Engineer: The target is a cytochrome c domain-containing protein from Gammaproteobacteria: MNRIVTRMTRFAAWVMACGLISISAYAGNTYEGYALFNQSCFLCHGADGKGSGPLAKKLDVSPADLTDGDGSVSDISDRQLFGMIQGTVKHGSGTSAMPQWGLAMPGNQIESIVSFIRFLQKSKHPLLGDPRVGKRVYEDNCAACHGRSGKGDGPLAEVLDLKAMDHTNGAELNKHPNSHLIEIVTFGTPGKSLMPGWKEMLTQDEIIGVISYLRLLPNY

The starting binder is a nanobody: EVQLVESGGGLVQPGGSLRLSCAASGFTVSIYTIAWFRQAPGKEREGVSGISTLLGRTYYADSVKGRFTISSDNAKNTVYLQMNSLRPEDTAVYYCARDERWSLLDRLSTENNYWGKGTLVTVSS

Structure prediction before any mutation:
């Protein structure tokens, strides 16, 4: 009787937690910020965030360089940056050319864009592949060990008593060039860990893509 | 779209040299494995050489080792095949391909590649 009640109570709590995850907006996610940036910001700011997007040139406007680690965007808080994107904080004097995104986006999406802008400022390595391809590959092949959020807490790692790498630290990822991470996924780490090589199961686009997605797992 | 355009083929005497070029567009050549294949009349297409600039790796078929050199010019997004000491059996249409798999260390695969249209090399006295 106590085991059945305990299982039903744990199942109900698990279902409530899953329901909360399904209902709750995803707050501050760098990958989601990447996706939103390419939908809404890219044409003006450019894919690299430097302000040279194709629409900016046609409209003769000069969007800020979002990557400048010593510039005005890097010197403001995340809250101020959020407000500037939302349209509740001025970009300087007078009317801004940038839309008031708070009229089109919920706050959690703006927080995700802020996280991606901070990635652009802090990352030392370009995204060589398509992170959208990488997300599918990661969820299908990597999350079992590394966890859906990249914390190294995947259920297979726990069952096998493995220490899977935690990928949520952006400063640690910056120490590794793309070629090094691609080599690890392609060939594995024989004799050093249980990370398998994926060269026989994944294409070049899939491996390059998953490394690009990996760089978007940390919050910034 | 992914495109590969070969050039530099022609007629050459045995012992001669040619340099083939593979100009790529729609992707960055230094990120992917690029390979040369060839097909002689009446034969199946076979791998010749491959390069991954990103991983710093090259591959050569045994029949061309020591005679052929693969290289890349990343600024021009172009891969080259320098063919020296050419023999009549090197006569073939040479194709540039983007290898879909990371198979450079084991073998060159013909599956799931993006192909150029080829350039004819004829080695004849």
């Amino acid at each position: 009787m106590n085991r059945i009640v305990t299982r039903m109570t744990r199942f109900a709590a698990w279902v409530m937690a899953c329901g909360l995850i399904s209902i709750s907006a995803y707050a501050g996610n760098t990958y989601e910020g990447y996706a939103l940036f390419n939908q809404s910001c890219f044409l003006c700011h450019g894919a690299d965030g430097k302000g040279s997007g194709p629409l900016a040139k046609k409209l003769d406007v000069s969007p800020a360089d979002l990557t400048d680690g010593d510039g005005s965007v890097s010197d403001i808080s995340d809250r101020q940056l959020f407000g500037m994107i939302q349209g509740t904080v001025k970009h300087g004097s007078g009317t801004s050319a940038m839309p008031q995104w708070g009229l089109a986006m919920p706050g959690n999406q703006i927080e995700s864009i802020v996280s991606f802008i901070r990635f652009l400022q802090k990352s030392k390595h370009p995204l060589l592949g398509d992170p959208r391809v990488g997300k599918r590959v990661y969820e299908d092949n990597c999350a079992a060990c590394h966890g859906r959020s990249g914390k190294g807490d995947g259920p297979l790692a726990e069952v096998l008593d493995l220490k899977a790498m935690d990928h949520t630290n952006g400063a640690e990822l910056n120490k590794h060039p793309n070629s090094h991470l691609i080599e690890i996924v392609t060939f594995g780490t024989p004799g050093k860990s249980l990370m398998p090589g994926w060269k026989e199961m994944l294409t070049q686009d899939e491996i390059i893509g998953v490394i690009s997605y990996l760089r978007l797992l940390p919050n910034y | 779209e992914v495109q590969l355009v070969e050039s530099g083929g022609g007629l050459v005497q045995p012992g001669g040299s040619l340099r083939l070029s593979c100009a790529a567009s729609g992707f960055t050549v230094s990120i992917y494995t690029i390979a040369w294949f060839r097909q002689a009349p009446g034969k199946e297409r076979e791998g010749v050489s491959g390069i991954s600039t990103l991983l710093g790796r090259t591959y050569y078929a045994d029949s061309v080792k020591g005679r052929f050199t693969i290289s890349s010019d990343n600024a021009k997004n172009t891969v080259y095949l320098q063919m020296n000491s050419l023999r009549p059996e090197d006569t073939a249409v040479y194709y540039c391909a983007r290898d879909e798999r990371w198979s450079l260390l084991d073998r060159l695969s013909t599956e799931n590649n993006y192909w150029g249209k080829g350039t004819l090399v004829t080695v004849s006295s």

Where do they meet?

Analyst: Every structure and effect here is a computed prediction, not a measurement. Numbering runs sequentially along each chain, without an antibody scheme. The site centers on helical target residues, including I182, T186, Q204, D205 and I208, and the loop leading into Q204.

Engineer: Is the nanobody predicted to be a worse binder after W102D?

Analyst: Yes, it is predicted to bind worse, so the start remains the running best. The binder's W102, in CDR3, rests against target I182, T186, Q204 and I208. With aspartate, no reliable pose emerges. A small, charged side chain probably suits this largely nonpolar patch poorly.

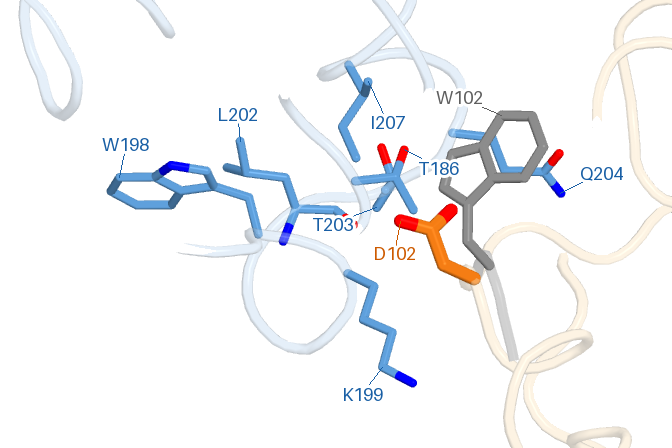
W102D overlaid on the earlier pose near target T186, Q204 and I207, with the old side chain gray, the new one orange and target residues blue. Throughout, dashed lines are the polar contacts of just the one model drawn; only those that persist from model to model count as bonds in the text.

Engineer: How would Y32D change the interaction?

Analyst: It is expected to weaken it, and is dropped. In CDR1, Y32 lies against target Q204, D205 and I208 and hydrogen-bonds to D205. The variant cannot be placed with confidence, plausibly because it loses the ring and puts an acid beside D205.

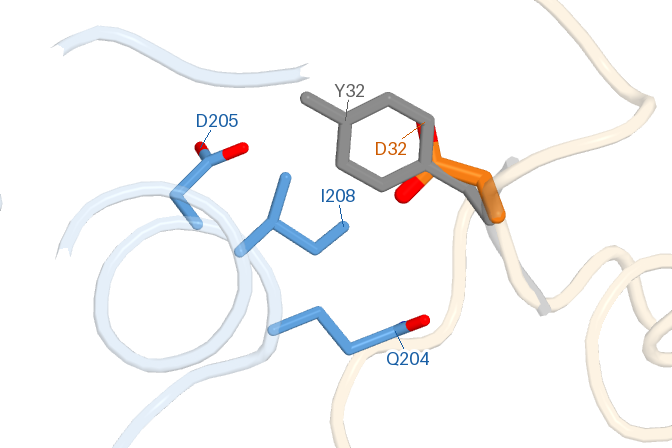
Y32D overlaid on the earlier pose, with target Q204, D205 and I208.

Engineer: Weaker or stronger: the binder with W102Y?

Analyst: Stronger, in the prediction, and it becomes the running best. Tyrosine keeps tryptophan's contacts with target I182, T186, Q204 and I208 and adds I207. An aromatic ring seems to suit the patch, though the contacts don't establish why tyrosine comes out ahead here.

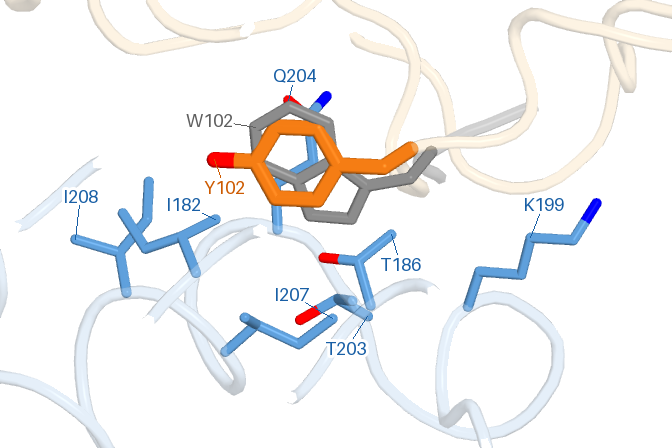
W102Y, with target I182, T186, Q204, I207 and I208.

Engineer: What is your best estimate for T33A, E100L and E111D together: do they strengthen, weaken or preserve binding?

Analyst: They strengthen it, by this computed estimate, and all three carry forward. Position 33 in CDR1 and position 100 in CDR3 keep their backbone hydrogen bonds to target Q204, and leucine touches target T203 as glutamate does. Position 111 in CDR3 has no lasting contact either way, while binder I31 loses target I208. No single mutation can take the credit.

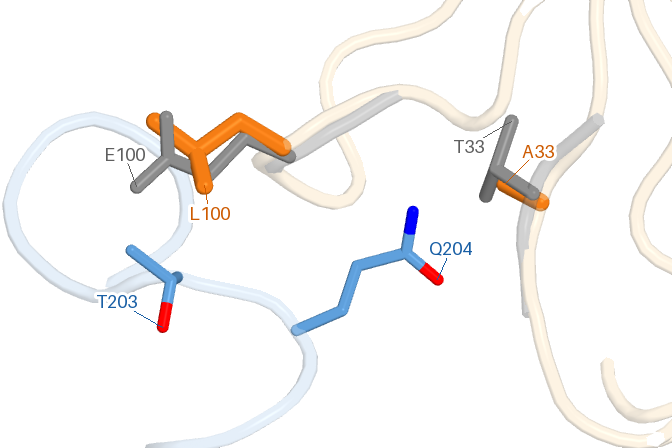
E100L and T33A, with target T203 and Q204.

Engineer: Would swapping the running best for the R107K variant improve our hit?

Analyst: No, the prediction is a lateral change, so arginine stays. R107 in CDR3 forms a salt bridge with target E200, whereas lysine makes no consistent contact. That bridge appears dispensable.

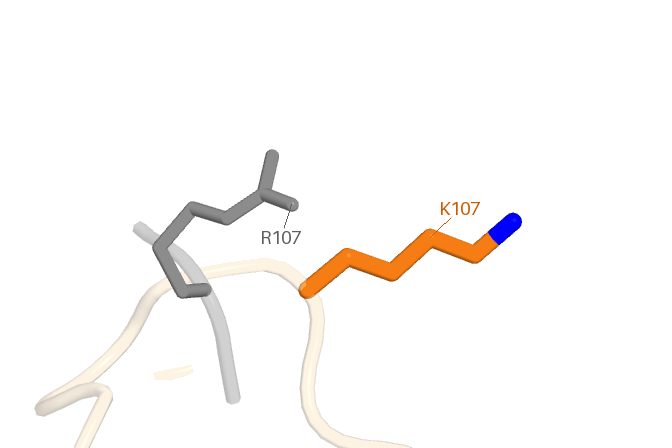
R107K with the old binder overlaid on the new pose, and no target residue near enough to draw.

Engineer: Does Y32D, now made on the running best, retain, exceed or fall short of its binding?

Analyst: It falls far short in predicted binding and is discarded. Tyrosine's packing against target Q204, D205 and I208 and its hydrogen bond to D205 again give way to an uncertain pose. The gains elsewhere apparently cannot compensate.

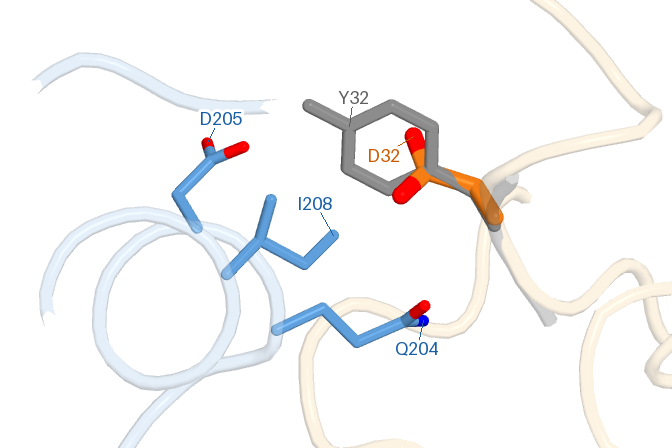
Y32D laid onto the running best's pose, with target Q204, D205 and I208.

Engineer: Is the nanobody a worse binder after Y32R?

Analyst: Yes, it is modelled to bind worse, so tyrosine stays. Arginine still touches target Q204 and I208, and replaces the hydrogen bond to D205 with a salt bridge. Complementary charge seems a poor substitute for the ring's fit.

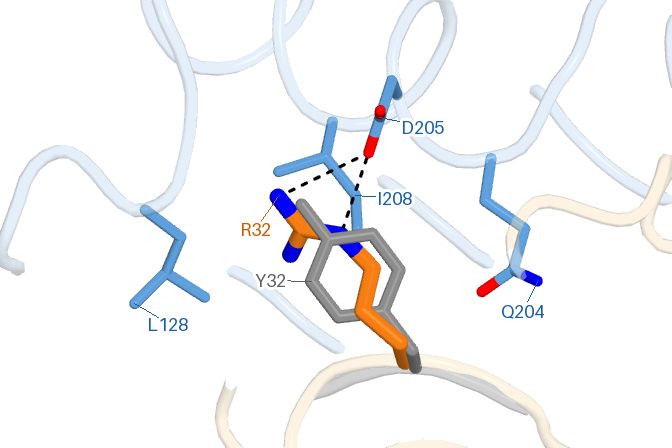
Y32R, with target L128, Q204, D205 and I208.

Engineer: How would L100V change the interaction?

Analyst: It likely wouldn't, according to the prediction, and leucine stays. Both residues lean on target T203 and share a backbone-to-backbone hydrogen bond with Q204. That bond needs no particular side chain, which may explain the tolerance.

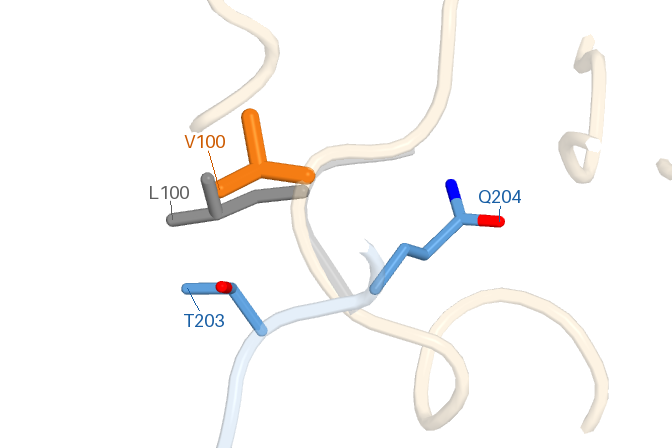
L100V, with target T203 and Q204.

Engineer: Weaker or stronger with D99L?

Analyst: Stronger, as modelled, making this the running best. Position 99 in CDR3 keeps its backbone hydrogen bond to target Q204. Elsewhere, binder I31 gains contact with target L128 and I208, and binder L54 with I182. Binder L55 loses target S179, and binder R57 loses its salt bridge to E183. Removing a negative charge near an acidic site may help, as may the shifted packing.

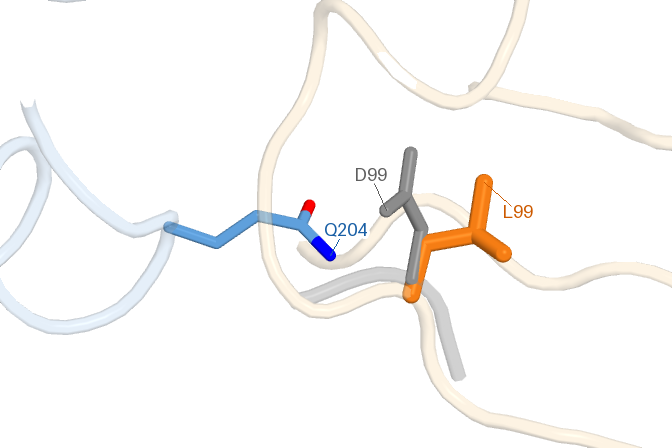
D99L, with target Q204.

Engineer: By your best estimate, does R98S strengthen, weaken or preserve binding?

Analyst: It greatly weakens predicted binding and is not kept. R98 in CDR3 forms a salt bridge with target D205, and with serine the binder has no dependable placement. Serine probably lacks the reach and charge needed there.

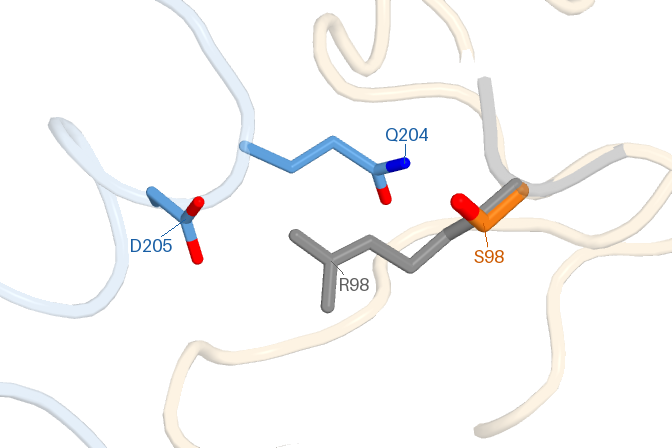
R98S overlaid on the earlier pose, with target Q204 and D205.

Engineer: Would switching to the R98K variant improve our hit?

Analyst: No, it is predicted to be a sideways move, so arginine stays. Lysine preserves the salt bridge to target D205, and binder R57 regains its bridge to E183. Either long, positive side chain appears to serve.

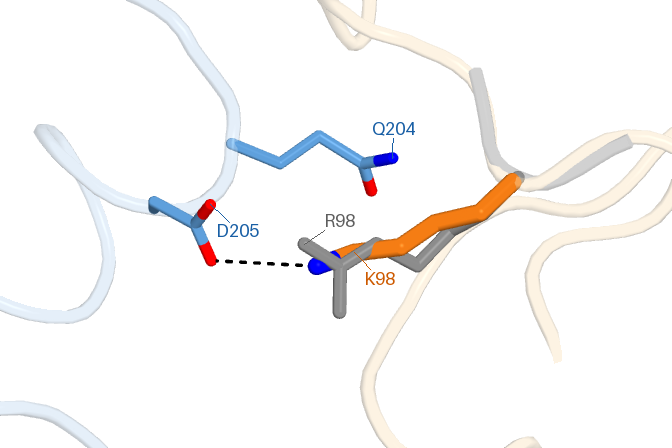
R98K, with target Q204 and D205.

Engineer: Does the R98T variant retain, exceed or fall short of the running best's binding?

Analyst: It falls far short, as computed, and is dropped. Threonine loses the bridge to target D205 and holds no steady contact, while binder L55 loses target F187. Alongside serine and lysine, this suggests that the charge pair is what matters.

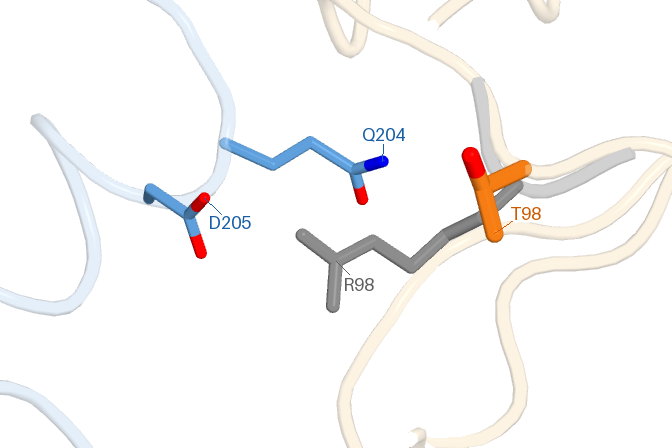
R98T, with target Q204 and D205.

Engineer: Is the nanobody a worse binder after the reversal Y102W?

Analyst: No, it is expected to bind about the same, and tyrosine stays. Both rings touch target I182, T186, Q204 and I207. Tryptophan adds I208 and a hydrogen bond to Q204 without evident benefit. Tyrosine's earlier advantage may depend on the surrounding sequence.

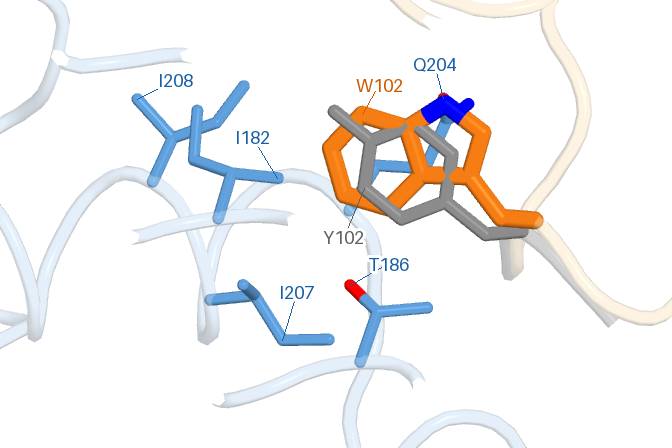
Y102W, with target I182, T186, Q204, I207 and I208.

Engineer: How would N112D change the interaction?

Analyst: It is predicted to strengthen it, and becomes the running best. Neither residue at this CDR3 position contacts the target consistently. Binder R57 regains its salt bridge to target E183, but that also happens with R98K for no gain, so the contacts leave this result unexplained.

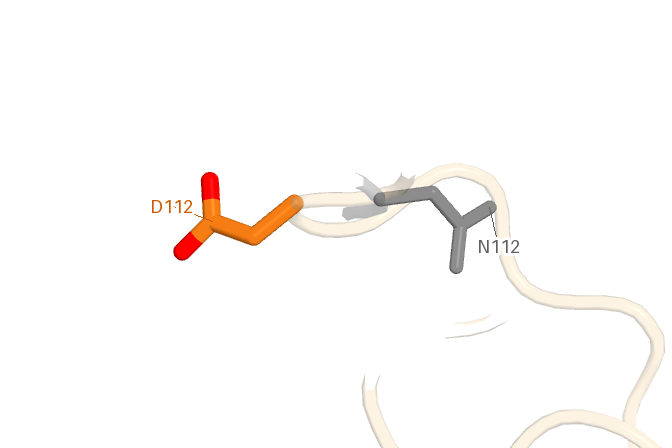
N112D, with no target residue near enough to draw.

Engineer: Weaker or stronger: the binder with L104R?

Analyst: Weaker, by prediction, so leucine stays. L104 in CDR3 has no stable target contact. Arginine only grazes target E200, while neighboring binder S103 loses its packing against that residue. The mutation may disturb the loop without forming a useful charge pair.

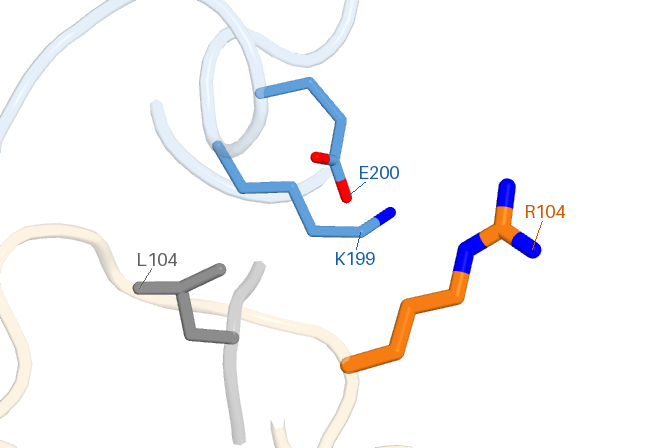
L104R with the old binder overlaid on the new pose, near target K199 and E200.

Engineer: Which design is best overall?

Analyst: The one carrying T33A, D99L, E100L, W102Y, E111D and N112D: EVQLVESGGGLVQPGGSLRLSCAASGFTVSIYAIAWFRQAPGKEREGVSGISTLLGRTYYADSVKGRFTISSDNAKNTVYLQMNSLRPEDTAVYYCARLLRYSLLDRLSTDDNYWGKGTLVTVSS

Its predicted binding is far better than the start's, with moderate confidence in the modelled interface.

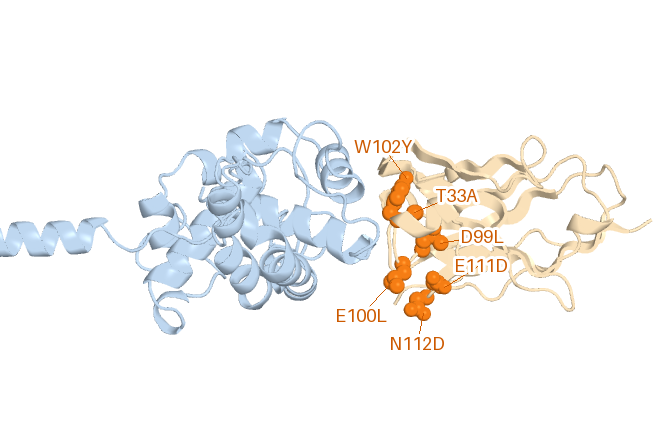
The final complex, with the target pale blue, the binder pale orange and side chains that differ from the start as orange spheres.

Engineer: What does this target want from a binder?

Analyst: The predictions favor a binder anchored around target Q204 and D205. D205 takes a long, positive side chain at binder position 98, arginine or lysine, and a hydrogen bond from tyrosine at 32, whose ring also covers target I208. Q204 takes backbone hydrogen bonds from binder positions 33, 99 and 100. Leucine is favored over aspartate at 99, and either leucine or valine serves at 100.

They also favor an aromatic ring at binder position 102, which in the final design rests on target T186 and F187. Nearby, the binder's CDR2 residues L54, L55 and R57 meet the helix bearing E183, while its S103, D106 and R107 meet target K199 and E200, though none of these contacts is shown to be essential. Aspartate is favored over asparagine at binder position 112, for unclear reasons.

In the binder, the predictions argue against aspartate at 32 or 102, arginine at 32 or 104, and short, neutral side chains at 98.